# A nanobody on the helical face of a DUF86 protein

The surface covered by this nanobody, on a bacterial DUF86 domain-containing protein, was almost entirely helical. It presented a tryptophan, methionines and leucines among acidic side chains and a series of arginines.

Target sequence: MGQRESNLLWLRDMLDHILSCQQQLEWTTDSQAVHVLTEVMLRDLDRCQRLCQGIHRRAEQHATAV

Starting nanobody: QGQLVESGGGLVQPGGSLRLSCADAGDSISSAEMAWYRQAPGKERELVARIEDGDKTNYADFVKGRFTISRDNAKSTLYLQMNSLKPEDTAMYYCARGDFDDGDGELDIYWGQGTRVTVSA

The two are predicted to dock like this:
Amino acid sequence: MGQRESNLLWLRDMLDHILSCQQQLEWTTDSQAVHVLTEVMLRDLDRCQRLCQGIHRRAEQHATAV
Amino acid sequence: QGQLVESGGGLVQPGGSLRLSCADAGDSISSAEMAWYRQAPGKERELVARIEDGDKTNYADFVKGRFTISRDNAKSTLYLQMNSLKPEDTAMYYCARGDFDDGDGELDIYWGQGTRVTVSA
Repeated sequence: MGQRESNLLWLRDMLDHILSCQQQLEWTTDSQAVHVLTEVMLRDLDRCQRLCQGIHRRAEQHATAV
Repeated sequence: QGQLVESGGGLVQPGGSLRLSCADAGDSISSAEMAWYRQAPGKERELVARIEDGDKTNYADFVKGRFTISRDNAKSTLYLQMNSLKPEDTAMYYCARGDFDDGDGELDIYWGQGTRVTVSA
């Protein structure tokens, strides 16, 4: 499996996890549970940002090398 | 430059258990993000479980408490304990390693060759 395909697979899985956390937030108001869920989401969002930045940077490098 | 080698797959009956292992002979796994993925014939590869720095874990919804991901950093080995196995768990199971840089580098993701799990009566 190539690196682009692998990055997209991991990005999809982190986005799915964030959505799962959001769905749990819809039915819990316990402040400790909210705190834990949002901490998990923030970590996964940081990872998604890093994955997207890598994909974006590679696309820019290809466009300028042509 | 790690080399990931999976083992522990096999044929089991429904309700059975297996423990998969993944050794990384080239590098320490203590700070890497490690994962188990699976792929059934004709299907896309899908996440089973992920373990991150600080041993924080994430499981796919279909796991439902049946599988446990863990690692032994001294042995550079990742594990997947699989309990209450079902026929739909039949797949090739892959170990994966990702090294997240400080936010400016590309993520290099490495895969093992996979170990086969067959769950049938």

Residues are numbered sequentially along each chain, not by an antibody scheme, and belong to the binder unless marked as the target's. All structures and effects described here came from computation rather than experiment. Each candidate was made from, and compared with, the current lead, which was initially the starting nanobody.

## The edges of the site

The first candidate combined N58S in CDR2 with R97L in CDR3. N58 had lain against target H17 and hydrogen-bonded to it, while R97 had only grazed target W10. The pair was predicted to weaken binding. No reliable pose emerged; serine may have been too short to reach the histidine, but the edits were not separated.

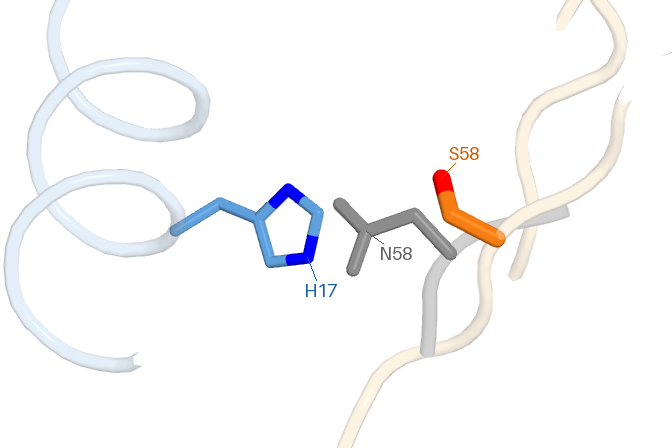
N58S is shown near target H17, with the old side chain gray, the new one orange and the target residue blue. Dashes in these pictures mark polar contacts in a single prediction; the discussion ignores those that don't recur across predictions.

D102E, D108T and I109R all fell in CDR3. D102 and D108 had brushed target R50 and Q3, respectively, and I109 had packed against target S6 and W10, with a backbone hydrogen bond to target Q3. Predicted binding was essentially unchanged, and the current lead was kept. R109 retained only the contact with target W10, but E33 gained a hydrogen bond to that tryptophan, so small gains and losses may have cancelled.

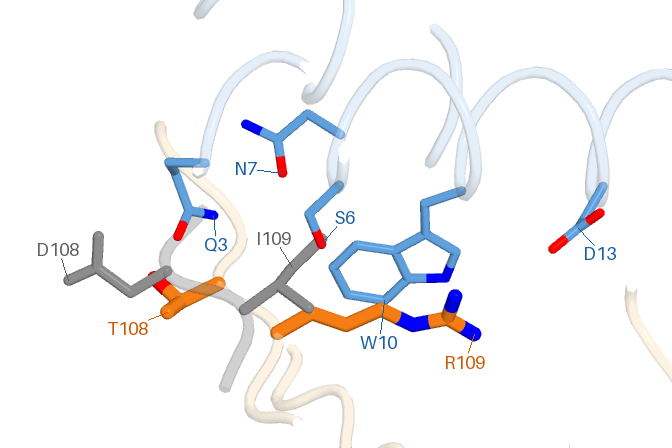
I109R and D108T are shown with target Q3, S6, N7, W10 and D13.

## The charged residues around the tryptophan

The next candidate carried R50G, D104W and E106R. Binder R50 had rested on target M14 and formed a salt bridge with target D44, D104 had skimmed target R57, and E106 had paired with target R58. This variant was expected to be a much weaker binder and could not be placed with confidence. Glycine probably removed useful packing, while R106 brought positive charge toward an already basic surface.

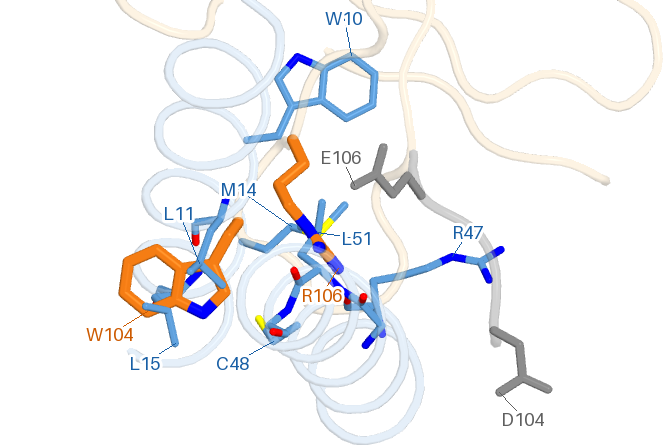
E106R and D104W are laid onto the current lead's pose, near target W10, M14, R47, R50 and L51.

E33R, E52T and G105N altered all three CDRs. E33 had contacted target W10 and formed a salt bridge with target R47, E52 had paired with target R43, and G105 had no stable partner. Together they were predicted to weaken binding greatly. The pose was uncertain, but removing two acids that faced arginines, and reversing the charge of one, was a plausible cause.

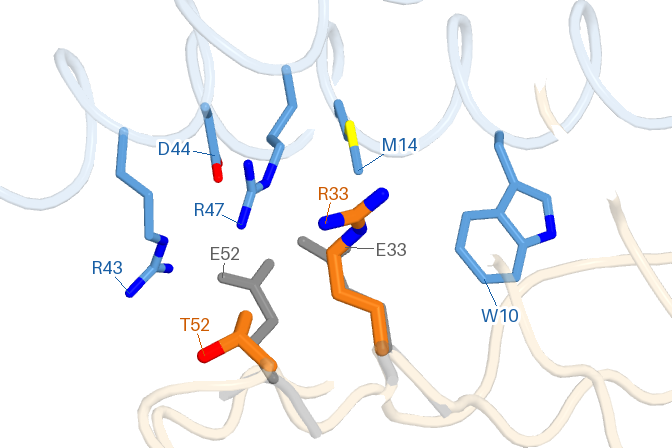
E33R and E52T are superimposed on the current lead's pose, beside target W10, R43, D44 and R47.

R50N, D102Y and I109W replaced the arginine facing target M14 and D44, the aspartate grazing target R50, and the isoleucine against target S6 and W10. The candidate was predicted to bind far more weakly. Its contacts could not be assigned, though asparagine may have underfilled one site while tryptophan crowded another.

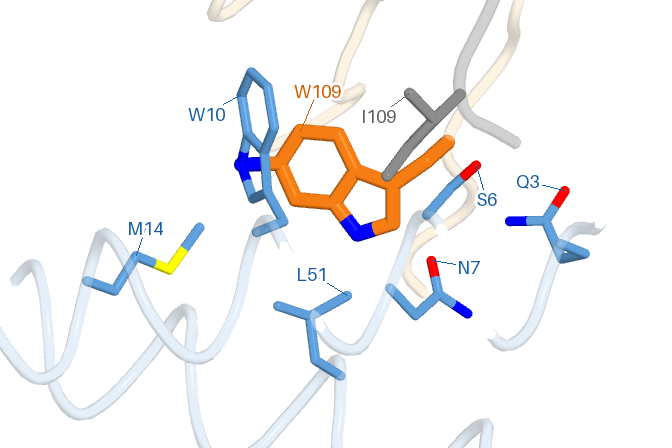
I109W is shown among target Q3, S6, N7 and W10.

R50F and D102F put phenylalanine at two of those positions, again replacing the side chain that met target M14 and D44 and the one that brushed target R50. Weaker binding was predicted, with no dependable pose. A hydrophobic ring may have been a poor substitute for arginine's flexible chain and charged tip, although D102F could also have contributed.

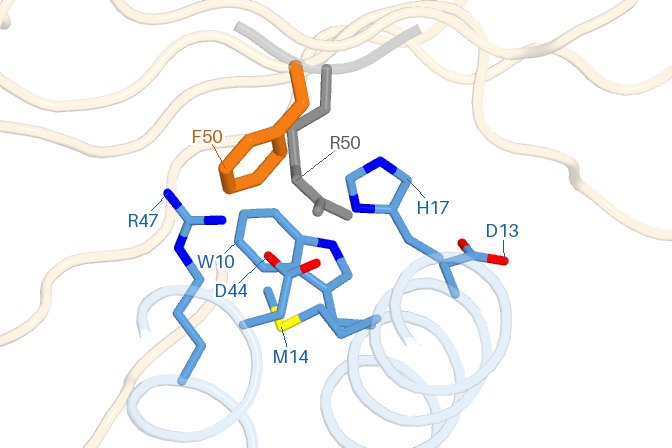
R50F is shown with target W10, D13, M14, H17, D44 and R47.

Another candidate joined E33R to E52W and G103Q. The two glutamates had paired with target R47 and R43, whereas G103 had scarcely reached target R50. The result was expected to be a far weaker binder. No trustworthy arrangement was found, and repulsion between R33 and target R47 was again a reasonable suspicion.

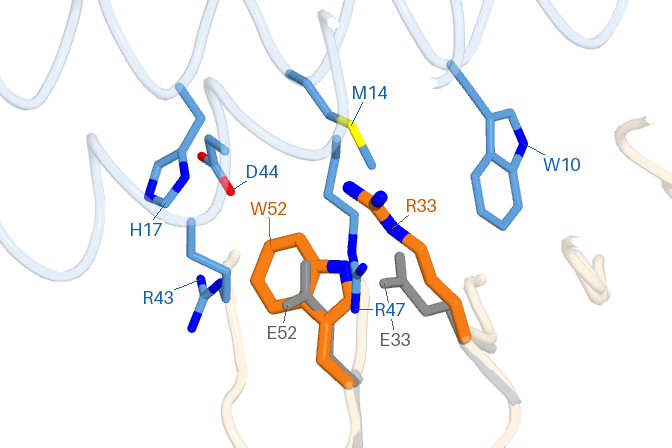
E33R and E52W are laid onto the current lead's pose, near target W10, R43, D44 and R47.

## Packing against the tryptophan

E33Y and I109V changed two neighbours of target W10. E33 had also paired with target R47, and I109 had contacted target Q3 and S6. This candidate was predicted to bind more weakly. Its pose was unresolved, but tyrosine could not supply the salt bridge, and valine offered less surface for packing; either might have mattered.

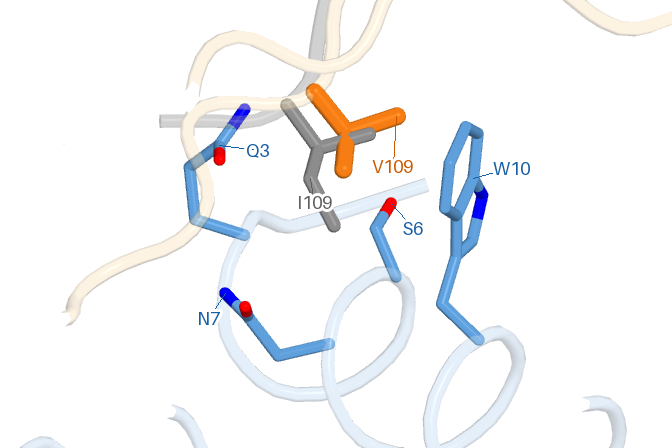
I109V is shown beside target Q3, S6, N7 and W10.

R97N, F100G and G103F came together in CDR3. F100 had lain against target W10, M14 and R47, while R97 and G103 had made glancing contact with target W10 and R50, respectively. The edits were predicted to weaken binding and gave no reliable pose. Losing the ring at position 100 probably left a gap that a phenylalanine farther along the loop could not fill.

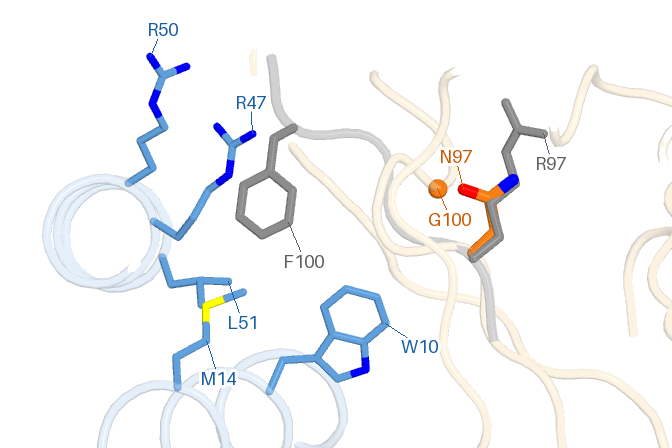
F100G and R97N are overlaid on the current lead's pose, with target W10, M14, R47, R50 and L51.

## The loops along the arginine-rich helix

M34K in CDR1 was combined with D104G and G105N in CDR3. Neither M34 nor G105 had a steady partner on the target, and D104 had only skimmed target R57. This candidate was predicted to bind much more tightly and became the current lead, carrying all three edits forward.

G104 made a backbone hydrogen bond to target R50, N105 lightly touched target R50 and Q53, and K34 made no lasting contact. Elsewhere, K56 gained a salt bridge with target E39, E106 met target Q53 and W111 met target W10, while binder R50 lost its bridge to target D44. Glycine may have let the loop settle against the helix, although no edit was tested alone.

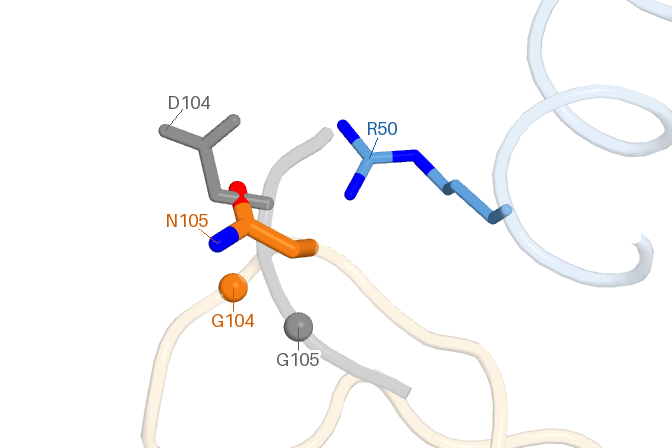
D104G and G105N are shown near target R50, with the previous binder laid onto the new pose.

A35T, G104R and N105D followed. A35 had packed against target W10, G104 had bonded to target R50, and N105 had brushed target R50 and Q53. The variant was expected to be a weaker binder. T35 kept the tryptophan contact and D105 formed a salt bridge with target R57, but R104 found no steady partner. Losing the backbone hydrogen bond may have outweighed the new charge pair.

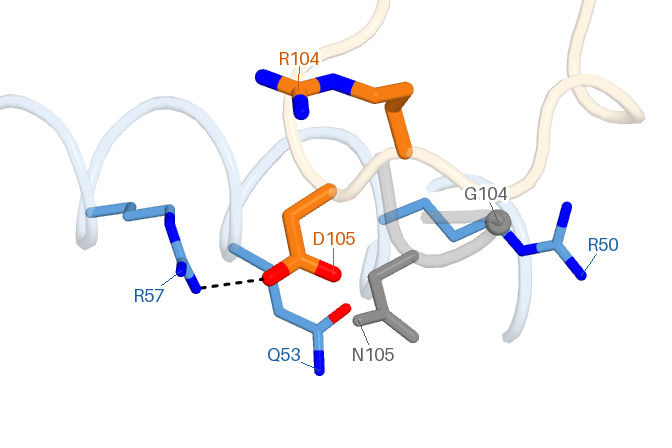
N105D and G104R are shown with target R50, Q53 and R57.

A35T was then paired with L107D. Both original residues had touched target W10, and L107 had also rested on target L51. Binding was predicted to weaken sharply, and the complex could not be modelled confidently. A likely cost was placing a carboxylate against two hydrophobic side chains, though A35T may have shared the blame.

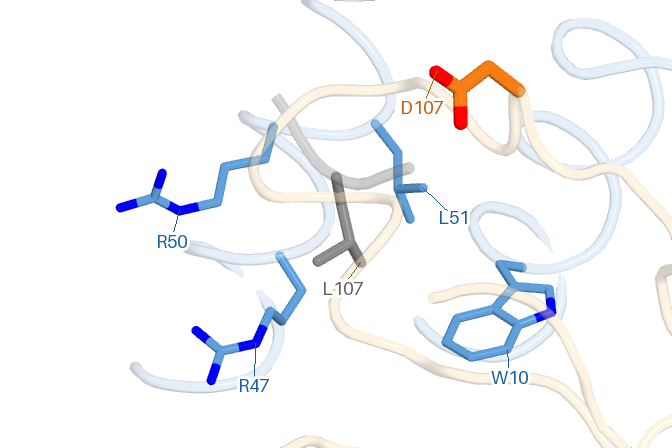
L107D is laid onto the current lead's pose, among target W10, R47, R50 and L51.

E33A, R50L and F100P each replaced a contacting residue. In the current lead, E33 had paired with target R47, binder R50 had covered target W10 and M14, and F100 had leaned on target R50. The candidate was predicted to bind much more weakly. Without a credible pose, the lost charge pair, altered packing and proline's constraint on the loop all remained possible causes.

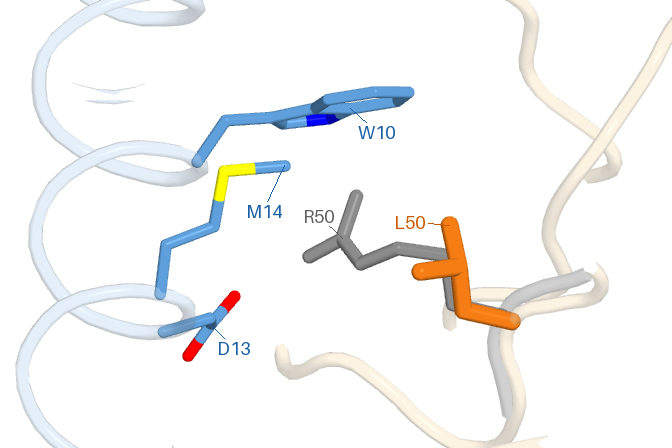
R50L is superimposed on the current lead's pose, beside target W10, D13 and M14.

E52I and N105D changed the glutamate paired with target R43 and the asparagine grazing target R50 and Q53. These edits were predicted to weaken binding. I52 still touched target R43 but formed no salt bridge, while D105 packed against target R50 and Q53 and paired with target R57. Further salt bridges appeared elsewhere, yet G104 lost its backbone hydrogen bond and binder R50 left target M14. The added charge pairs apparently did not repay these losses.

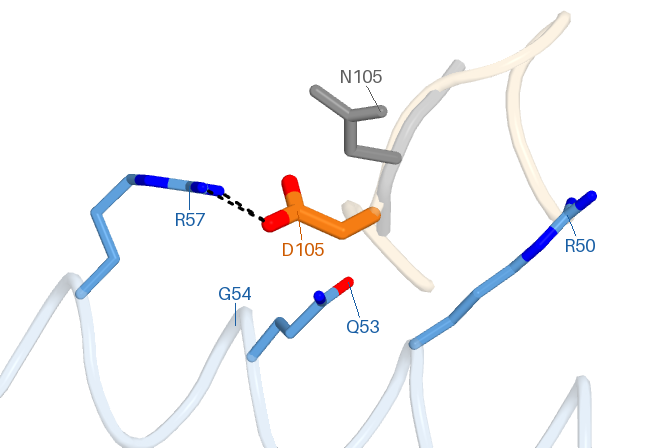
N105D is shown with target R50, Q53, G54 and R57.

## The stem of CDR3

E106Q and L107Y altered adjacent residues. E106 had lain along target Q53, G54 and R57, forming a salt bridge with the arginine, and L107 had contacted target W10 and L51. The candidate was expected to be a much stronger binder and became the current lead with both edits.

Y107 hydrogen-bonded to target W10 and packed against target R47, R50 and L51. Q106 hydrogen-bonded to target R57 and rested on target R58. Nearby, D108 and the backbone at I109 gained hydrogen bonds to target N7, although R45 lost one to target R12. Tyrosine plausibly suited this site because its ring could lie against leucine and arginine side chains while its hydroxyl offered a polar contact, but its share of the gain was not isolated.

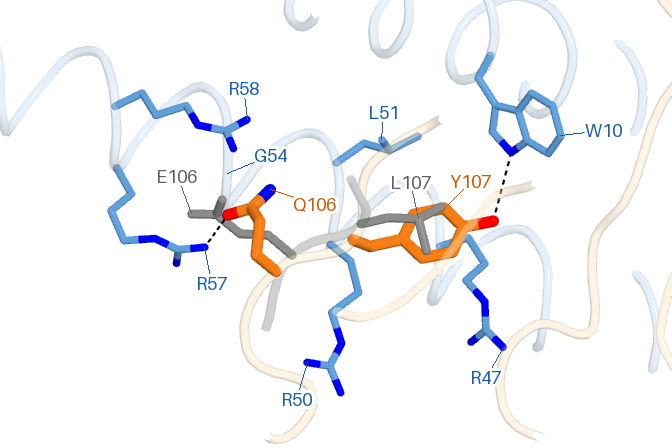
L107Y and E106Q are shown among target W10, R47, R50, L51, R57 and R58.

N105Q and I109Y were made on that background. N105 had formed a backbone hydrogen bond to target R57, while I109 had made such bonds to target Q3 and N7 and packed against target S6, N7 and W10. The pair was predicted to weaken binding severely, leaving no reliable pose. As with tryptophan earlier, a bulky ring may have fitted poorly at position 109, where flexible arginine had been tolerated.

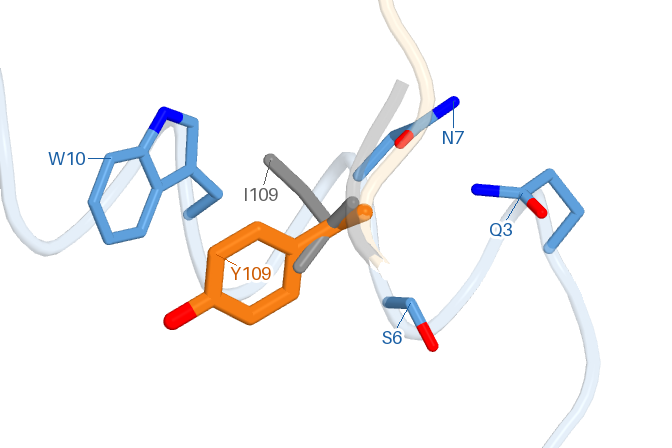
I109Y is shown beside target Q3, S6, N7 and W10.

## The whole interface

The best design carried M34K, D104G, G105N, E106Q and L107Y. It was predicted to bind far more tightly than the starting nanobody, and its interface was modelled with confidence.

Final sequence: QGQLVESGGGLVQPGGSLRLSCADAGDSISSAEKAWYRQAPGKERELVARIEDGDKTNYADFVKGRFTISRDNAKSTLYLQMNSLKPEDTAMYYCARGDFDDGGNQYDIYWGQGTRVTVSA

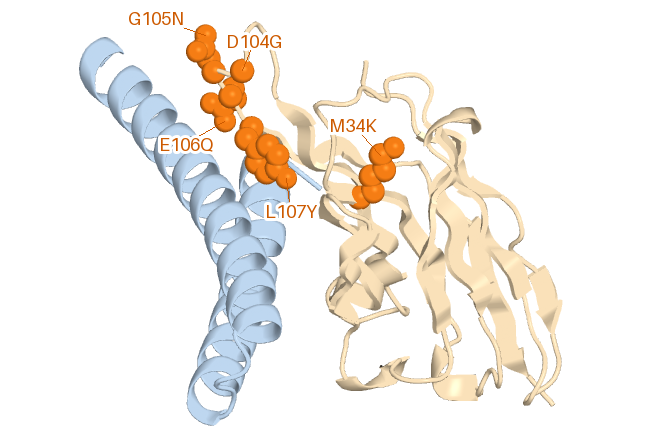
The whole final complex is shown with the target pale blue, the binder pale orange and the side chains that differ from the start as orange spheres.

The predictions favored surrounding target W10 with small side chains at A35 and A96, aromatic ones at Y37 and Y107, isoleucine at 109 and the long chain of binder R50. That arginine's packing seemed more important than its salt bridge, which the best design lacked. Framework residues R45 and W111 covered target M1 and L9, although the framework was never varied.

Along the basic helix, the predictions favored an acid at 33 facing target R47, rings at 100 and 107 against target R47 and R50, glycine at 104, and neutral amides at 105 and 106. They disfavored candidates that put arginine at 33, 104 or 106, an acid at 105 or 107, or a large ring at 109, as well as those that replaced binder R50, E52 or F100. Because edits always came in groups, these preferences remained inferences, but together they pointed to close packing and hydrogen bonds over simply adding salt bridges.